A tryptophan on a helix marks this site on a bacterial HicB family antitoxin, part of a type II toxin-antitoxin system. Isoleucines and a glycine-proline loop lie nearby, and glutamates line the helix. The binder is a nanobody of 118 residues. Every structure and every change in binding described here is computed, and none is measured.

Target sequence: MKESARYIKIVEWSDEDESFVGQCPGIIGPCCHGPDEAQVYAELCNIVDEWIEHMKQEGKPLPPPTAGRNVAEKIT

Starting nanobody: EVQLQESGGGLVQAGGSLRLSCAASGSIAGLSSTGWYRQAPGKQREVVAVIYSLGRTFYVDSVKGRFTISRDNAKNTVYLQMNSLKPEDTAVYYCNVRYPGDRDNQEWGKGTLVTVSS

Modelled complex:
């Protein structure tokens, strides 16, 4: 299991950008976009993996996990 | 697919500034990200700064507040403004672009040497 799986990823339509936008709270804000929702999610996964690798290379602790069965309570 | 050419490296004294440029042979507007990485002798290549398609930026902690990544989509060029340079910034700096899709779908420049003397 990849460390990136511990972080909730959000892809949603943005009227402002006229595209789907991907972000990963706690790791990186809005960072990728495109017309295909599934492709944006795949790209977001790649970016989060890369970001985590960069943090590890710096010797930084990862942010607290955000994924879990009570995630709706954390964001509402 | 896209060819990358870095420029602006050189020798500079500590506290000085340099501006790196990376000219791309094609459009950078549709890329997933563009960025700068560096490799010092005997070390792994490390990220310095990345700018994503929506303009969100990432900086490694050691350069925050001193380096600024920017891009000019009309000129297909990515910049790294490096201020308050330190000897530990000495490295070969590589431009990178990443296409949407496969994580390995990326291109690297040939690198430009930055030497910061104390």
């Amino acid at each position: 299991m990849k460390e990136s799986a511990r972080y909730i990823k959000i892809v949603e339509w943005s009227d402002e950008d006229e595209s789907f936008v991907g972000q990963c709270p706690g790791i990186i804000g809005p960072c990728c976009h495109g017309p295909d929702e599934a492709q944006v999610y795949a790209e977001l996964c790649n970016i989060v993996d890369e970001w985590i690798e960069h943090m590890k290379q710096e010797g930084k602790p990862l942010p607290p996990p955000t994924a879990g069965r009570n995630v709706a309570e954390k964001i509402t | 697919e896209v060819q990358l050419q870095e420029s602006g490296g050189g020798l500079v004294q500590a506290g000085g500034s340099l501006r790196l440029s990376c000219a791309a042979s094609g459009s950078i507007a549709g890329l997933s990200s563009t960025g700068w990485y560096r490799q010092a002798p005997g070390k792994q290549r490390e990220v310095v700064a990345v700018i994503y398609s929506l303009g969100r930026t990432f900086y490694v902690d050691s350069v925050k507040g001193r380096f600024t990544i920017s891009r000019d989509n009309a000129k297909n060029t990515v910049y790294l403004q490096m201020n308050s340079l330190k000897p530990e910034d000495t490295a070969v700096y590589y431009c990178n672009v990443r296409y949407p899709g496969d994580r390995d779908n990326q291109e690297w420049g040939k690198g430009t040497l930055v030497t910061v003397s104390s």

Residues are numbered sequentially along each chain, without an antibody numbering scheme. At the start, the nanobody's CDR2 loop lies against the target's Trp51 and the stretch from Ile28 to His33, while CDR3 faces Glu43, Asn46, Glu50 and Glu53. Each variant edits the nanobody and is compared with the running best, initially the starting design.

Q: Is p.Ser53Glu, in CDR2, predicted to weaken the interaction with the target?

A: Yes, it weakens the modelled interaction. The serine only grazes the target's Cys31, Cys32 and His33, and with glutamate the complex cannot be placed reliably. A longer, charged side chain may be hard to accommodate so close to this strand. The edit is dropped.

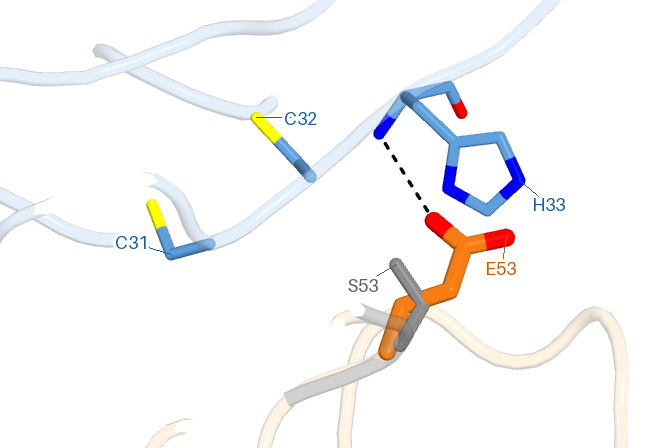
The p.Ser53Glu edit beside target Cys31, Cys32 and His33, with the old side chain gray, the new one orange and target residues blue. Here and below, any dashes link polar atoms that lie close in one sampled model; the text counts only contacts that most of the models share.

Q: If we introduce p.Gly101Ala in CDR3, does predicted binding go down?

A: Yes, it drops. The glycine hydrogen-bonds through its backbone to the target's Glu43 and Asn46, whereas the alanine variant has no dependable binding arrangement. Even a methyl group may crowd this close approach or restrict the loop's shape. Glycine stays.

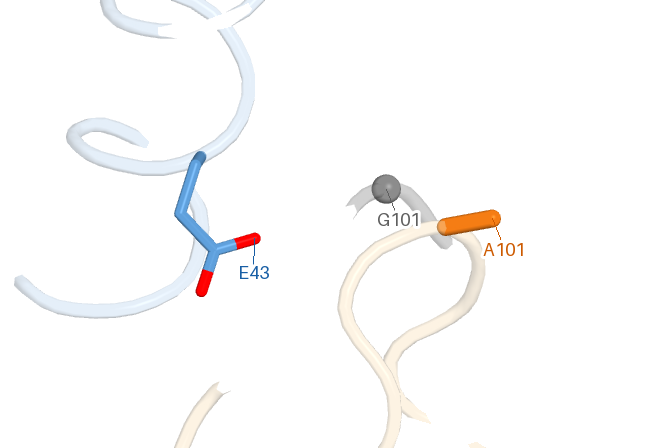
The p.Gly101Ala edit near target Glu43.

Q: Is p.Gly101Ser, at the same position, bad news for predicted binding?

A: Yes, predicted binding suffers. Serine offers a hydroxyl that could in principle replace the glycine's bonds to target Glu43 and Asn46, yet the docking again becomes uncertain. Together with alanine, this suggests that the position is best without a side chain. The starting design remains the running best.

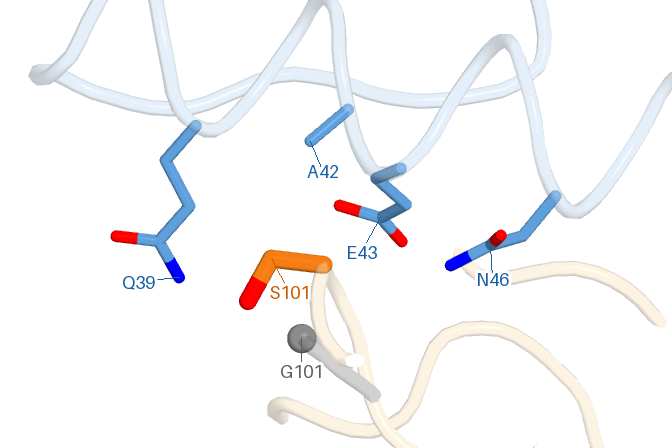
The p.Gly101Ser edit with target Gln39, Ala42, Glu43 and Asn46.

Q: Is p.Tyr52Arg, in CDR2, expected to enhance affinity, reduce it or leave it alone?

A: It reduces predicted affinity. The tyrosine rests against the target's Ile28, Cys31, Ile47 and Trp51, and with arginine no convincing complex emerges. A broad ring probably suits this mostly nonpolar patch better than a charge that is costly to bury. Tyrosine is retained.

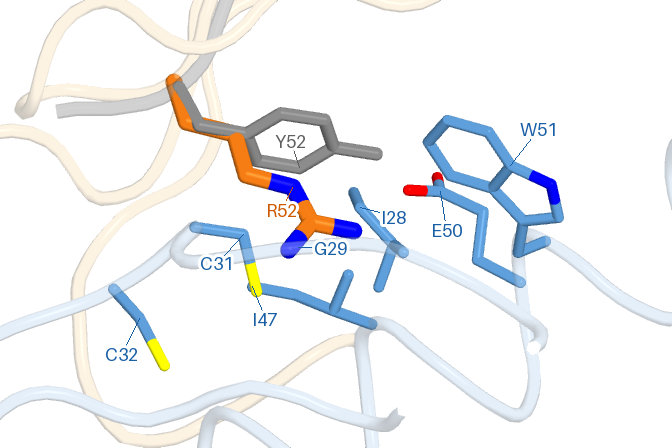
The p.Tyr52Arg variant laid onto the earlier design's pose, with target Ile28, Cys31, Ile47 and Trp51 among the residues drawn.

Q: Does p.Phe58Tyr, in CDR2, weaken the modelled interaction?

A: No, the predicted interaction is essentially unaffected. Both rings lie against the target's Trp51 and His54, and tyrosine adds hydrogen bonds to Glu58 and to the backbone of His54 and Met55. Elsewhere, binder Asp61 gains contact with target Glu58, while binder Leu54 leaves target Val21. The new bonds may merely repay the cost of taking polar groups out of water. The edit is not kept.

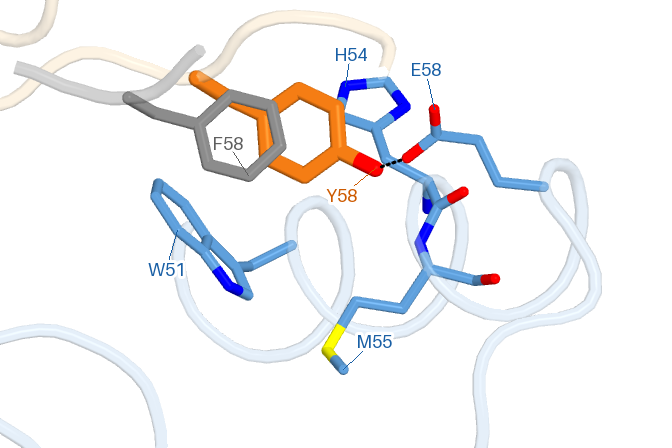
The p.Phe58Tyr edit with target Trp51, His54, Met55 and Glu58.

Q: If we make p.Phe58Asn instead, does computed binding go down?

A: No, it goes up. Asparagine keeps the phenylalanine's contact with target Trp51 but trades His54 for Ile28. Binder Val47 now reaches Trp51, and binder Arg103 gains a salt bridge to target Glu50, although binder Tyr52 and Leu54 lose their packing against target Trp51 and Pro30, respectively. A side chain smaller than either ring may let the surfaces settle together differently. This variant becomes the running best.

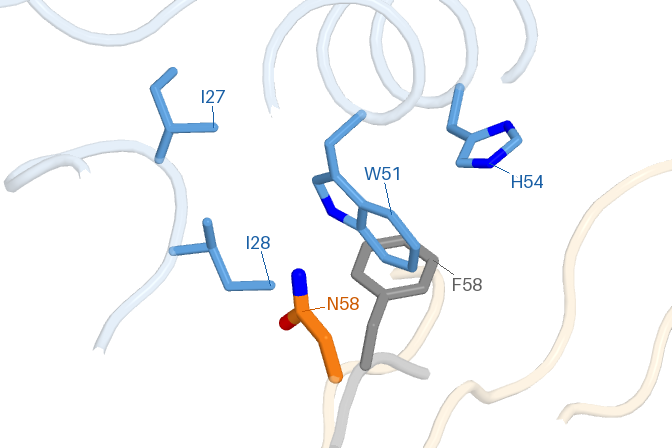
The p.Phe58Asn edit with target Ile27, Ile28, Trp51 and His54.

Q: Is p.Arg103Lys, in CDR3, bad news for predicted binding?

A: No, the prediction is neutral. Arginine lies along the target's Asn46 and Glu50 and forms salt bridges with Glu50 and Glu53, while lysine only brushes Glu50. Those lost contacts do not explain the level result, though keeping a positive charge near the acidic helix may be enough. Arginine stays.

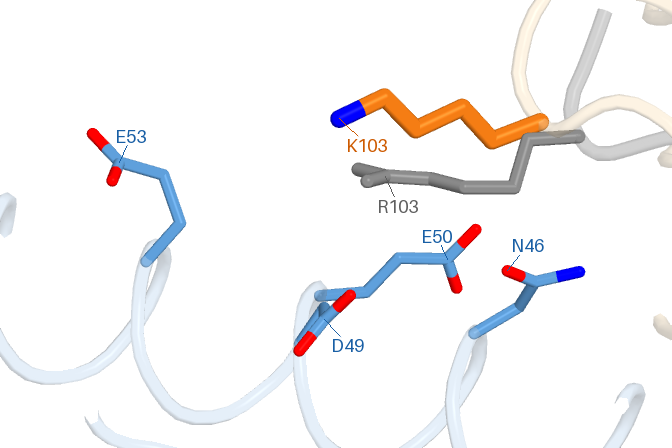
The p.Arg103Lys edit facing target Asn46, Asp49, Glu50 and Glu53.

Q: Where does p.Ser32Asn, in CDR1, fall: enhancing, reducing or neutral for predicted affinity?

A: It is predicted to be affinity-neutral. Serine and asparagine both hydrogen-bond to the target's Glu43, so either small donor seems adequate. Binder Ser62 gains a hydrogen bond to target Glu58, and binder Arg103 loses its salt bridge to target Glu53. The running best is unchanged.

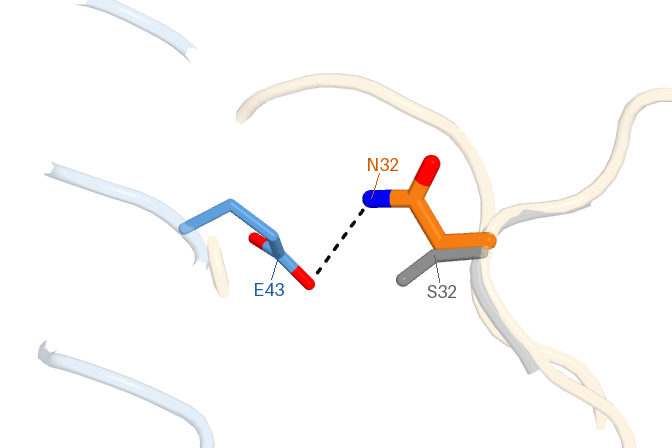
The p.Ser32Asn edit beside target Glu43.

Q: Does p.Arg103Tyr, in CDR3, weaken the predicted interaction?

A: Yes, it weakens the predicted interaction greatly. Arginine pairs with the target's Glu50 and Glu53, but with tyrosine the nanobody has no trustworthy placement. Since lysine is tolerated, the likely problem is the lost charge, the stiff and bulky ring, or both. The edit is discarded.

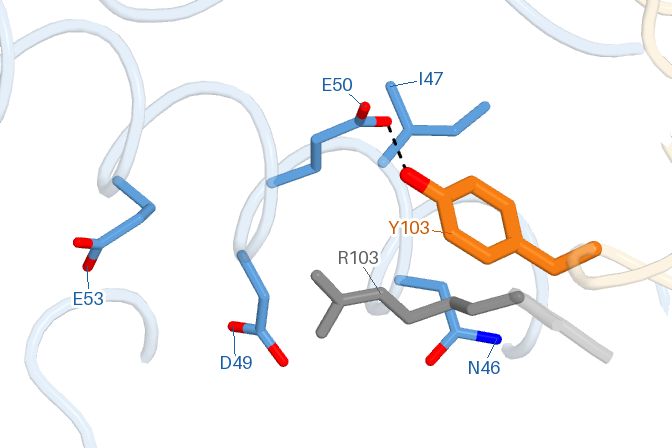
The p.Arg103Tyr edit with target Asn46, Ile47, Asp49, Glu50 and Glu53.

Q: If we introduce p.Arg56Tyr in CDR2, does predicted binding go down?

A: No, it rises by a large margin. Arginine lies against the target's Gly29 and Pro30. Tyrosine keeps that packing, extends it to Ile28 and hydrogen-bonds to the Gly29 backbone. A flat ring plausibly suits the exposed backbone and proline of this uncharged loop.

Further away, binder Ser62 gains a hydrogen bond to target Glu58, and binder Arg103 gains one to the backbone of target Asn46. Binder Ser32 loses its bond to target Glu43, and Arg103 its bridge to target Glu53. The edit joins p.Phe58Asn in the running best.

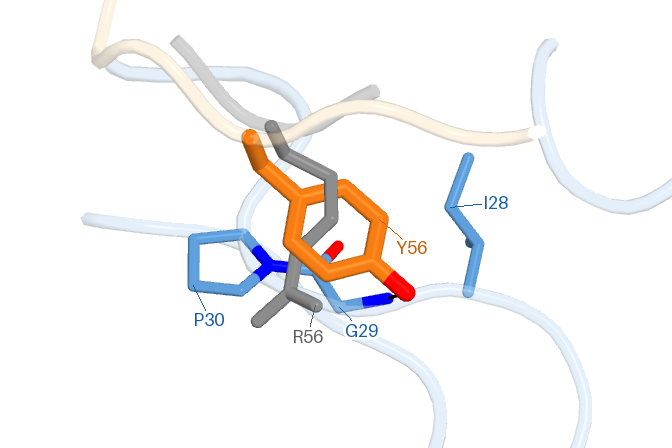
The p.Arg56Tyr edit against target Ile28, Gly29 and Pro30.

Q: Is p.Tyr56His, at that same position, bad news for computed binding?

A: Yes, computed binding suffers. Histidine preserves the hydrogen bond to the target's Gly29 backbone and the packing against Gly29 and Pro30, but no longer reaches Ile28. Tyrosine's advantage therefore seems to involve its larger nonpolar surface as well as any hydrogen bonding. Tyrosine stays.

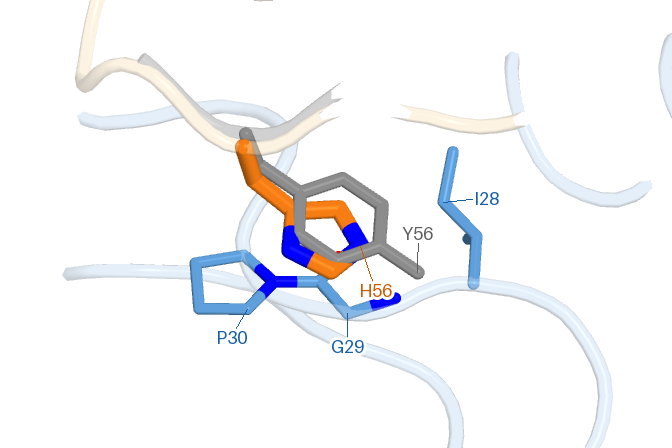
The p.Tyr56His edit against target Ile28, Gly29 and Pro30.

Q: With Tyr56 now in the binder, does p.Arg103Lys enhance predicted affinity, reduce it or leave it alone?

A: It is again neutral for predicted affinity. Here arginine touches the target's Asn46 and Glu50, hydrogen-bonding to the backbone of the first and forming a salt bridge with the second. Lysine makes only glancing contact with Asn46. The precise pairing appears dispensable as long as a flexible, positive side chain remains. The edit is not adopted.

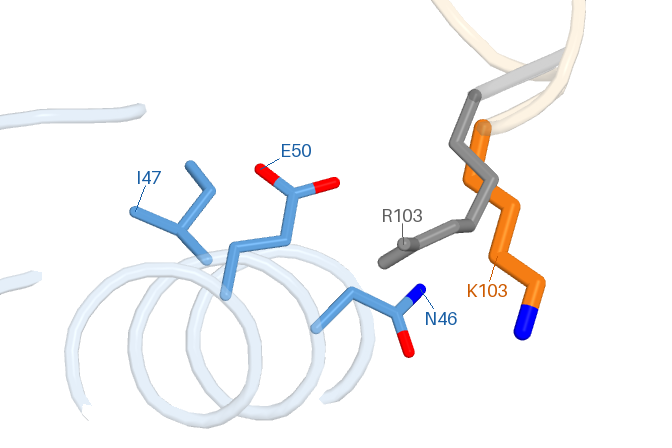
The p.Arg103Lys edit with target Asn46, Ile47 and Glu50.

Q: Does p.Pro100Ser, in CDR3, weaken the modelled interaction?

A: No, the modelled interaction tightens. Proline has no lasting contact with the target, and serine only skims Glu43, so the larger changes fall on their neighbours. Binder Gly101 regains its backbone hydrogen bond to target Glu43. Binder Arg103 gives up its contacts with target Asn46 and its salt bridge to Glu50, and pairs with Glu53. Removing proline's rigid ring may let the loop adjust to the helix. This variant becomes the running best.

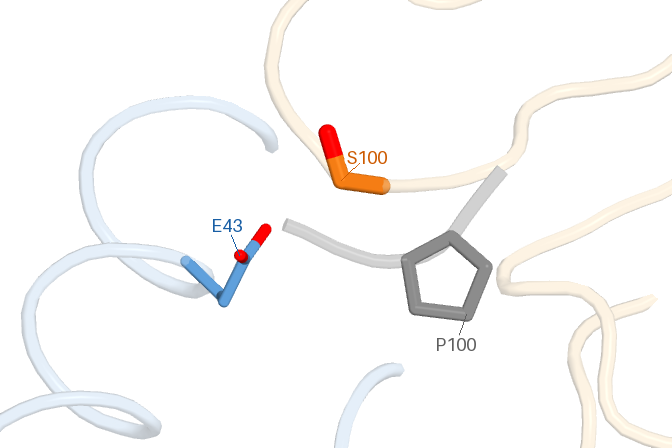
The p.Pro100Ser edit near target Glu43, with the old binder laid onto the new pose.

Q: If we introduce p.Tyr59Arg in CDR2, does predicted binding go down?

A: No, it holds steady. Tyrosine and arginine each make only marginal contact with the target's Trp51, though binder Asn58 loses its packing against target Ile28. Tolerance of such a different side chain suggests that this position is peripheral. The running best keeps its tyrosine.

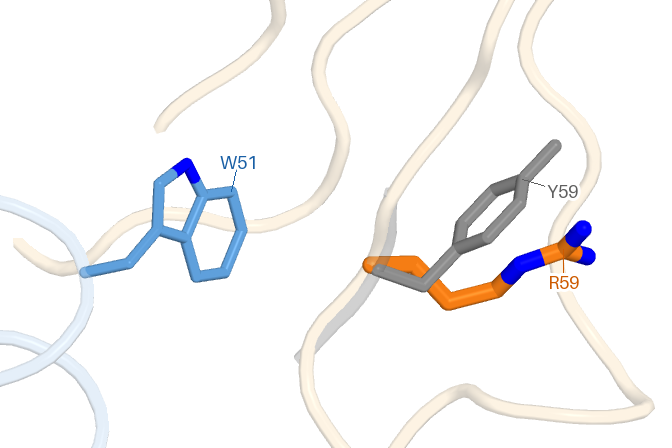
The p.Tyr59Arg edit near target Trp51.

Q: Is p.Ser53Gly, in CDR2, bad news for predicted binding?

A: No, the computed effect is neutral. In the running best, the serine hydrogen-bonds to the target's His33, which glycine scarcely reaches. That bond seems to contribute little. Given the earlier result with glutamate, being small and uncharged may matter more here. Serine is retained.

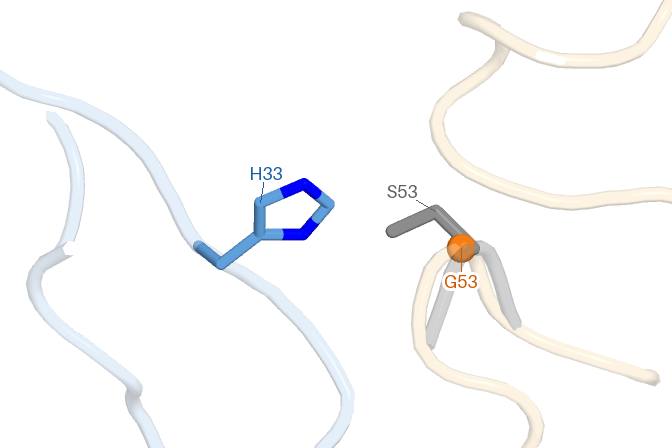
The p.Ser53Gly edit beside target His33.

Q: Which is p.Ser100Gly, in CDR3, expected to be: affinity-enhancing, affinity-reducing or affinity-neutral?

A: Affinity-neutral, by prediction. The serine's faint contact with the target's Glu43 disappears, while binder Arg103 recovers its salt bridge to target Glu50. Glycine matching serine supports the idea that the earlier gain comes from removing proline, with little owed to the hydroxyl. The edit is not carried forward.

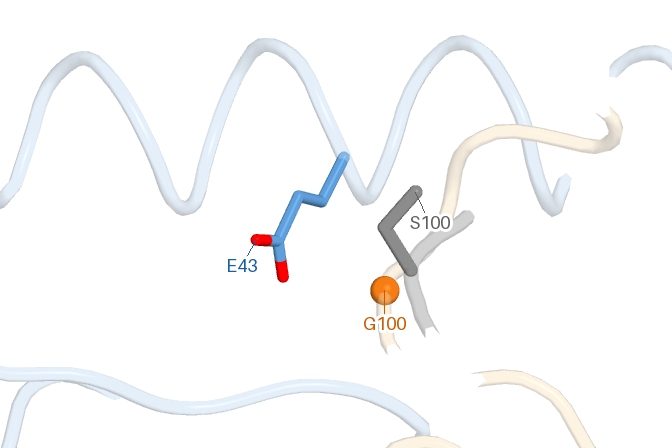
The p.Ser100Gly edit near target Glu43.

The best design overall is p.Arg56Tyr/p.Phe58Asn/p.Pro100Ser. Its predicted binding is far better than the starting design's, and its interface is modelled with confidence.

Final nanobody: EVQLQESGGGLVQAGGSLRLSCAASGSIAGLSSTGWYRQAPGKQREVVAVIYSLGYTNYVDSVKGRFTISRDNAKNTVYLQMNSLKPEDTAVYYCNVRYSGDRDNQEWGKGTLVTVSS

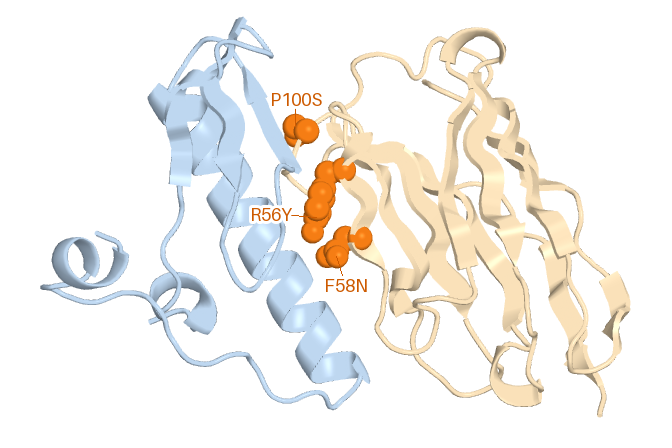
The whole final complex, with the target pale blue, the binder pale orange and the side chains that differ from the start shown as orange spheres.

The predictions favor a binder that covers the target's nonpolar patch with well-placed rings: Tyr52 against Ile28, Cys31 and Ile47, with a hydrogen bond to Trp51, and Tyr56 along Ile28, Gly29 and Pro30. Beside target Trp51, binder position 58 does better with compact asparagine than with an aromatic ring, and position 53 suits a small, uncharged residue next to target His33. Untested contacts complete this face, with binder Val47 and Val50 on target Trp51, binder Leu54 on target Asp17, Val21 and His33, and framework residues along target Gln57, Glu58 and Lys60.

Along the acidic helix, the predictions favor a pliable, positively charged CDR3: serine or glycine at 100, glycine at 101 to approach target Glu43, and arginine or lysine at 103, alongside the binder's Arg98 salt bridge to target Glu50. They count against arginine at 52 or 56, histidine in place of Tyr56, glutamate at 53, proline at 100, even a small side chain at 101, and tyrosine at 103.